Changes to a minibinder against ribonuclease P protein component

The target is the ribonuclease P protein component from Cytophagales.

Target sequence: MSAYRLPKSGRLRGQKKIQELFKRGSSFYLQPFRVVFLKTTGTEAGHQVLFSVSKRDFKKATSRNRIKRLMKEAYRLNQNHISSLPELQIAYIYTAKEWPDFSLIQEKLIESFGRLKQYVEKS

Starting binder: QRIVDFKPIAKTKDEAEIYLIGWFRLFRRLGVSTPLDEDSEETPEVRAKRKKISLEEFSIIKLSDGTYEILLRFVFNQ

Structure prediction before any mutation:
Amino acid sequence: MSAYRLPKSGRLRGQKKIQELFKRGSSFYLQPFRVVFLKTTGTEAGHQVLFSVSKRDFKKATSRNRIKRLMKEAYRLNQNHISSLPELQIAYIYTAKEWPDFSLIQEKLIESFGRLKQYVEKS
Amino acid sequence: QRIVDFKPIAKTKDEAEIYLIGWFRLFRRLGVSTPLDEDSEETPEVRAKRKKISLEEFSIIKLSDGTYEILLRFVFNQ
């Protein structure tokens, strides 16, 4: 199995799950992301992740989709960094006004994994 | 340069967010720089003040007892 593939079960879906994540989840800011996460009961085969881009800063859907694709690719390539953590629901929200460089997105995403490891110990 | 952490506890996520909204309002009035200060409405005078005090990090972390720890990390630049 490829460690870099993002399977269908790795996508956070369902209005109720998403509502609970934002209603009860922990959050932190790590430029260019706002990150929201919540421990789950472990009923899925790994982390469930959602990627979002603020409509306020990027009004065209095509622009938001390009940024989402960059974030998804960075996550797909690096998700093994957090495979040892208890199952999480995670949302990555791109909040910067600037167009992202993939290199920066990847670097900051990896940095966010360190924050997740630190914060999951408290939750 | 000095780093100061302030870690108040809120009983619920909603309470923590209400506290943050109030604090960001106060920070804007006092000229404290935050990670969210990319708004172009800022005057040059407010920007100059922000170089002295900045909020470098903030978070809302759900704890095992169901309460929420808010982290406010300030940096004081001389």
């Amino acid at each position: 199995m490829s460690a870099y593939r993002l399977p269908k079960s790795g996508r956070l879906r369902g209005q109720k799950k998403i509502q609970e994540l934002f209603k009860r989840g922990s959050s932190f800011y790590l430029q260019p992301f706002r990150v929201v996460f919540l421990k789950t009961t472990g009923t899925e085969a790994g982390h469930q992740v959602l990627f979002s881009v603020s409509k306020r800063d990027f009004k065209k859907a095509t622009s938001r989709n390009r940024i989402k694709r960059l974030m998804k690719e960075a996550y797909r390539l690096n998700q093994n960094h957090i495979s040892s953590l208890p199952e999480l629901q995670i949302a990555y929200i791109y909040t910067a006004k600037e167009w992202p460089d993939f290199s920066l997105i990847q670097e900051k995403l990896i940095e966010s994994f360190g924050r997740l490891k630190q914060y999951v110990e408290k939750s | 340069q000095r780093i100061v952490d302030f870690k108040p506890i809120a009983k619920t996520k909603d309470e923590a967010e209400i506290y943050l909204i109030g604090w960001f309002r106060l920070f804007r009035r006092l000229g404290v720089s935050t990670p969210l200060d990319e708004d172009s409405e800022e005057t040059p005078e407010v920007r100059a003040k922000r170089k002295k005090i900045s909020l470098e990090e903030f978070s809302i972390i759900k704890l095992s007892d169901g309460t929420y720890e808010i982290l406010l990390r300030f940096v004081f630049n001389q």

All structures and binding effects here are computed predictions, and none comes from an experiment.

1. The first mutant is Ile60→Phe, in the binder's second strand, where isoleucine makes a backbone hydrogen bond with target Ser27. It is predicted to bind much worse than the starting design. No reliable bound arrangement emerges. Phenylalanine can make the same backbone bond, so the old contact does not explain the loss.

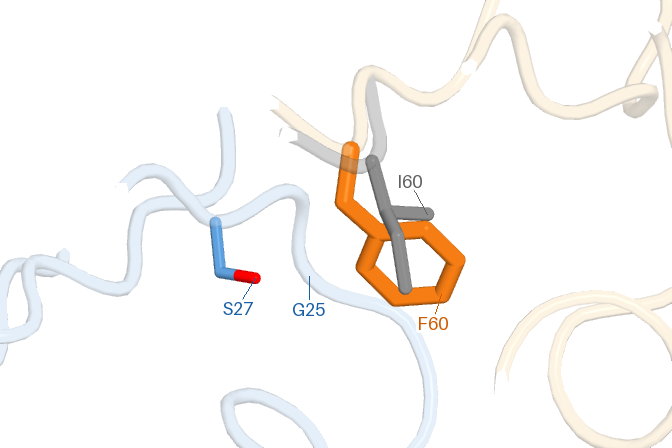
Ile60→Phe near target Gly25 and Ser27, with the old side chain gray, the new one orange and target residues blue. The close-ups each come from a single predicted structure, whose polar contacts are dashed; a bond that most other predictions lack is treated as absent in the text.

2. This mutant combines Glu38→Asp, Leu63→Tyr and Tyr68→Arg. The binder's loop residue Glu38 rests against target Lys97, Leu63 grazes target Lys122 and Ser123, and Tyr68 lies against target Arg24 and hydrogen-bonds to its backbone. Computed binding drops sharply. The complex becomes uncertain. Arginine beside the target's Arg24 could be repelled, though any of the changes might be responsible.

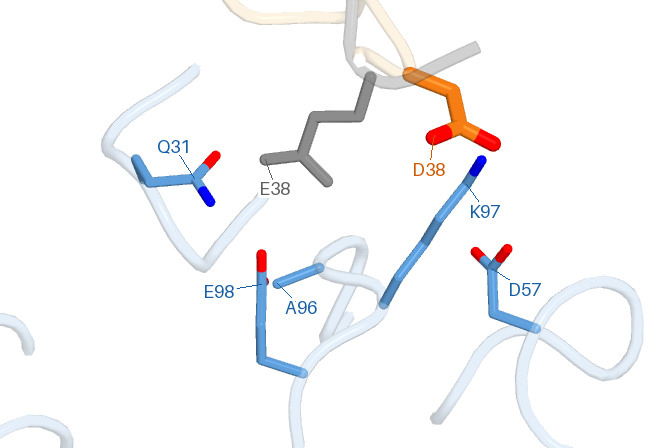
Glu38→Asp on the earlier pose, with target Gln31, Asp57, Lys97 and Glu98.

3. Ser59→Asp, Ile60→Arg and Leu63→Gln all alter the second strand. Ser59 touches target Phe28, Ile60 pairs with target Ser27, and Leu63 makes only glancing contact. Together they are expected to hurt badly. The binder has no dependable placement, perhaps because new charges sit poorly where its strand meets the target's.

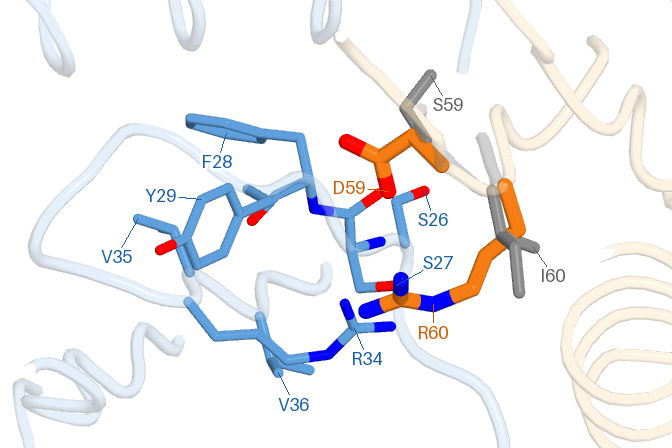
Ile60→Arg and Ser59→Asp on the earlier pose, with target Ser27, Phe28, Tyr29 and Arg34.

4. Glu38→His replaces the loop glutamate that leans on target Lys97. The mutant comes out ahead in the prediction and becomes the best design so far. His38 only brushes target Thr95 and Lys97, which does little to explain the gain. An acid is evidently not required here, despite the nearby lysine.

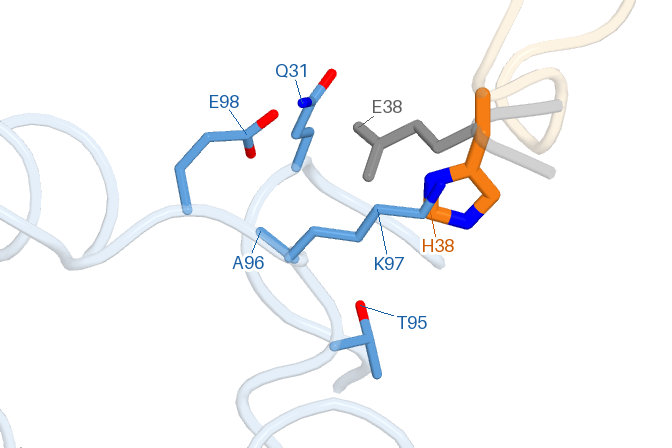
Glu38→His with target Gln31, Thr95, Lys97 and Glu98.

5. Leu20→Arg and Phe24→Asp in the binder's first helix come with Asp37→Pro in a loop. None of the old residues has a lasting target contact. Predicted binding is greatly reduced from the His38 design. Pro37 meets target Tyr29 and Thr95, Asp24 finds no partner, and Arg20 sits near the like charge of target Arg34. Binder Phe58 also loses its contact with Tyr29, which may be part of the cost.

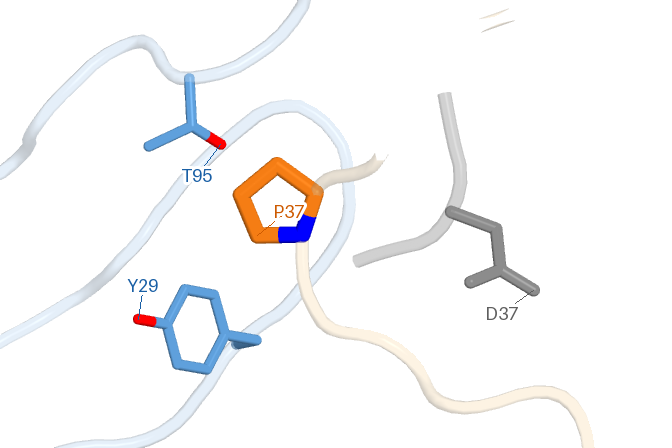
Asp37→Pro with target Tyr29 and Thr95, the old binder overlaid on the new pose.

6. Leu20→Arg is paired with Ile60→Phe, changing a helix residue without a steady partner and the strand residue bonded to target Ser27. Predicted binding is essentially unchanged, so the His38 design stays. The binder does shift. Arg20 hydrogen-bonds to target Tyr29 and lies against it and Arg34, while Phe60 keeps the backbone bond. Binder Phe24 now touches Tyr29, and Phe58 pairs with its backbone. These gains may be offset by losses, including binder Glu57's salt bridge to target Arg115.

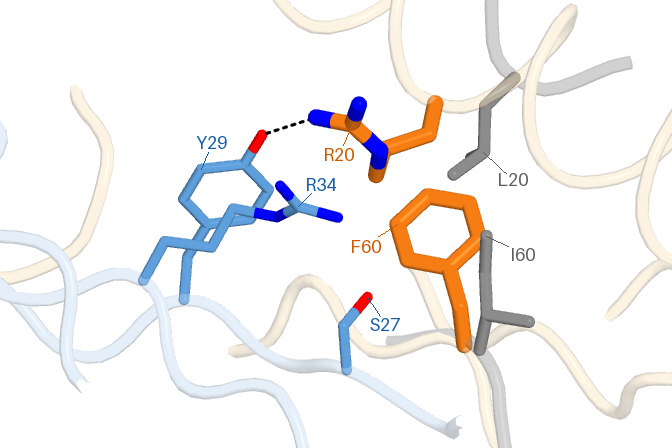
Leu20→Arg and Ile60→Phe with target Ser27, Tyr29 and Arg34.

7. Leu20→Arg now goes in alone, again replacing a leucine with no stable target contact. This mutant falls far behind in the prediction. Its position on the target is unresolved. Comparison with mutant 6 suggests that Arg20 needs Phe60, perhaps to reach the shifted arrangement in which it bonds to target Tyr29.

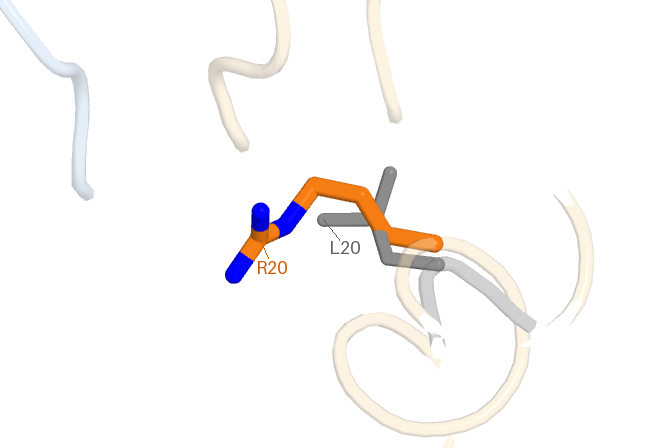
Leu20→Arg on the earlier pose, with no target residue close enough to draw.

8. Ser59→Lys and Leu63→Asp replace the serine against target Phe28 and the leucine skimming target Lys122 and Ser123. The pair is predicted to bind far worse. No convincing complex forms in the model. Lysine may crowd Phe28 or repel target Arg115, but every mutant at position 59 also changes Leu63, so the effects cannot be separated.

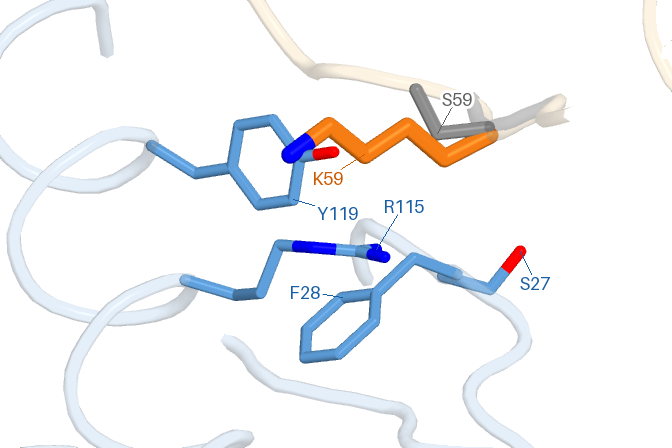
Ser59→Lys on the earlier pose, with target Ser27, Phe28, Arg115 and Tyr119.

9. This mutant joins Leu20→Arg, Asp37→Pro and Ile60→Phe. Of the old residues, only Ile60 has a steady contact, its backbone bond to target Ser27. Computed binding goes up, and all three changes join His38 in the best design so far. The binder shifts, with Phe60 keeping the Ser27 bond, Arg20 and Phe24 engaging target Tyr29, and Arg28 forming a salt bridge to target Asp57. Proline is the only difference from mutant 6, so it earns the credit in this setting. Since it merely grazes target Leu104, it may act by shaping the loop.

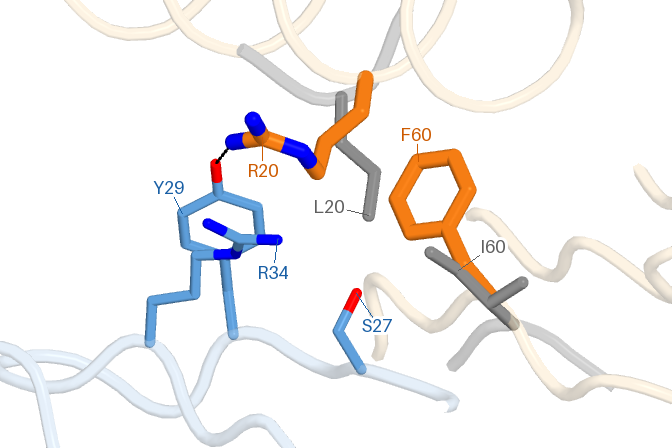
Leu20→Arg and Ile60→Phe with target Ser27, Tyr29 and Arg34, the old binder overlaid on the new pose.

10. Next come Phe24→His, Arg28→Ile and Glu56→Ala. Binder Phe24 rests on target Tyr29, and Glu56 has a backbone-mediated hydrogen bond with target Arg115. Binder Arg28 lies along target Arg56 and Lys97, pairs with Asp57 and bonds to the Thr95 backbone. The combination is expected to hurt severely. The docking becomes unreliable. Isoleucine cannot replace arginine's polar contacts, which is a plausible cause among the three.

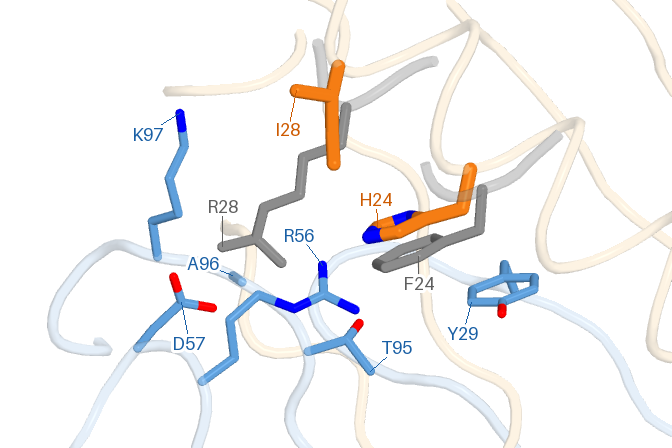
Arg28→Ile and Phe24→His on the earlier pose, with target Tyr29, Arg56, Asp57, Thr95 and Lys97.

11. Phe24→Glu and Ile61→Arg replace the binder ring against target Tyr29 and the strand side chain nestled against target Phe37 and Tyr119. Predicted binding is sharply reduced. The model cannot place the binder with confidence. Arginine probably suits that aromatic patch poorly, especially with target Lys122 nearby, although Glu24 may contribute.

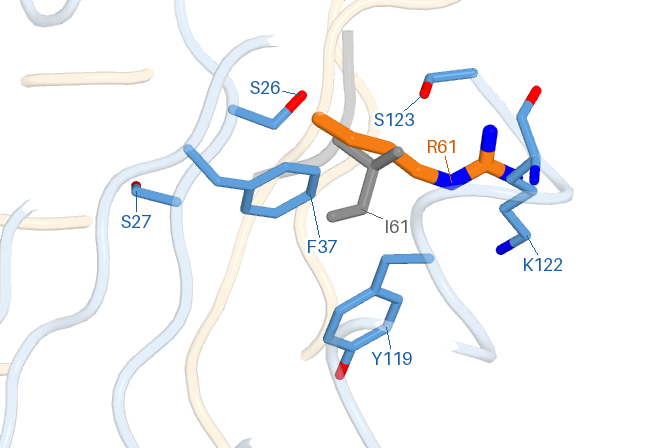
Ile61→Arg on the earlier pose, with target Phe37, Tyr119 and Lys122.

12. Glu17→Asp, Glu57→Leu and Tyr68→Lys each alter a polar contact. Binder Glu17 forms a salt bridge with target Arg34, Glu57 hydrogen-bonds to target Tyr119, and Tyr68 bonds to the backbone of target Gly25. The mutant comes out well behind in the prediction. No clear binding mode remains. Aspartate may be too short, leucine's side chain cannot hydrogen-bond, and lysine adds positive charge near a basic surface.

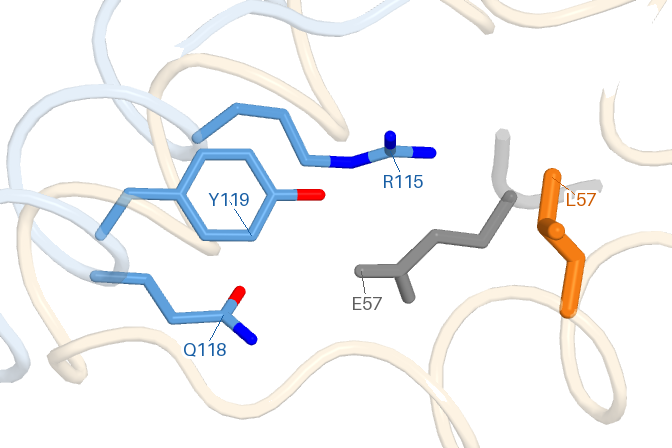
Glu57→Leu on the earlier pose, with target Arg115, Gln118 and Tyr119.

13. Arg28→Gly removes the binder side chain that reaches target Arg56, Asp57, Thr95 and Lys97. Computed binding goes down steeply. This change alone leaves the complex ill-defined, so the arginine appears valuable despite its positive neighbors. Glycine gives up its contacts and may also loosen the helix.

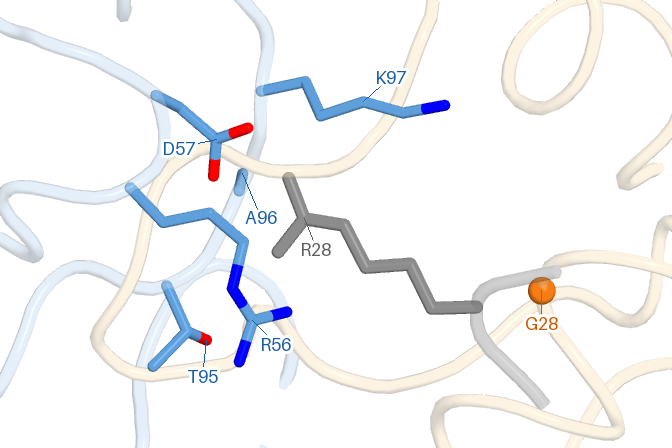
Arg28→Gly on the earlier pose, with target Arg56, Asp57, Thr95 and Lys97.

14. Arg20→Ser, Phe60→Tyr and Lys62→Tyr come together. Binder Arg20 contacts target Tyr29 and Arg34, Phe60 pairs with target Ser27, and Lys62 has a backbone-mediated bond with target Ser26, close to Arg24. This mutant is predicted to bind much worse. Its placement is doubtful. Serine is probably too short to stand in for Arg20, but the tyrosines could also be at fault.

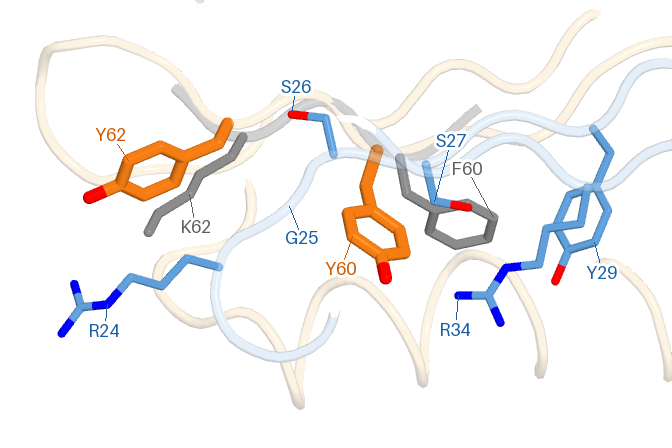
Phe60→Tyr and Lys62→Tyr with target Arg24, Ser26, Ser27, Tyr29 and Arg34.

15. Pro8→Leu changes a first-strand binder residue with no regular target contact, and Phe24→Asp replaces the ring against target Tyr29. Predicted binding is improved, making this the best design so far. Leu8 stays clear of the target, and Asp24 still touches Tyr29. Binder Tyr68 regains its bond to the target's Arg24 backbone, while Lys13 loses one to target Phe22. Leucine may favor the strand, or aspartate may suit the basic surroundings, but neither is tested alone. Asp24 also appears in mutant 5, so any benefit probably depends on context.

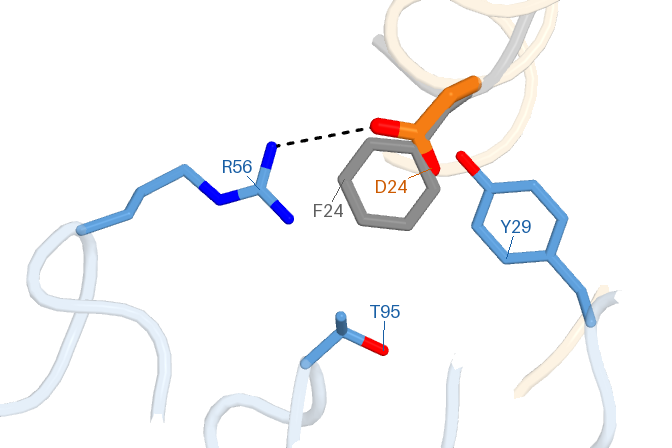
Phe24→Asp with target Tyr29, Arg56 and Thr95.

16. Ser33→Asn alters a binder loop residue in faint contact with target Gln31. Predicted binding stays about the same, and the change is not kept. Asn33 gains a backbone-mediated hydrogen bond with Gln31, which may add little because water competes for exposed polar groups.

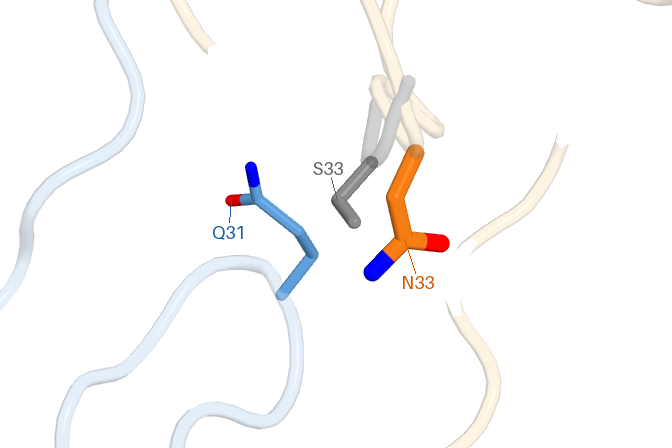
Ser33→Asn with target Gln31.

The best design overall is mutant 15, carrying Pro8→Leu, Leu20→Arg, Phe24→Asp, Asp37→Pro, Glu38→His and Ile60→Phe. It has a confidently modelled interface and is predicted to bind far better than the start.

Final binder: QRIVDFKLIAKTKDEAEIYRIGWDRLFRRLGVSTPLPHDSEETPEVRAKRKKISLEEFSFIKLSDGTYEILLRFVFNQ

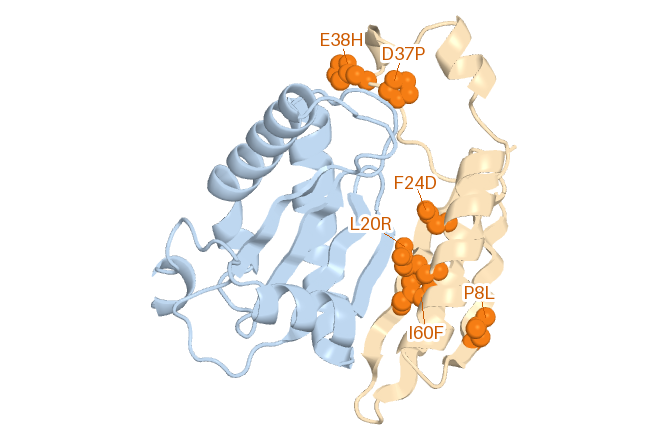
The final complex, with the target pale blue, the binder pale orange and side chains that differ from the start as orange spheres.

The predictions favor a binder strand laid along target residues 26 to 29, with backbone bonds from binder Phe58 to Tyr29 and Phe60 to Ser27. The favored strand has small Ser59 against target Phe28, hydrophobic Ile61 against target Phe37 and Tyr119, and Glu57 hydrogen-bonding to Tyr119. At the edge, binder Tyr68 bonds to the target's Arg24 backbone and Glu69 pairs with target Lys122.

On the binder's helix, the predictions favor long polar side chains: Glu17 for target Arg34, Arg20 for target Tyr29, and Arg28 for target Arg56 and the Thr95 backbone. Position 24 can meet Tyr29 without being aromatic. Arg20 and Phe60 are best introduced together, with Pro37 and His38 in the loop, since each fares badly without the other.

The clearest thing to avoid is stripping away binder Arg28. New charges at binder positions 59 to 61, or a basic residue in place of Tyr68, also look unfavorable, although that evidence comes only from mutants with several changes.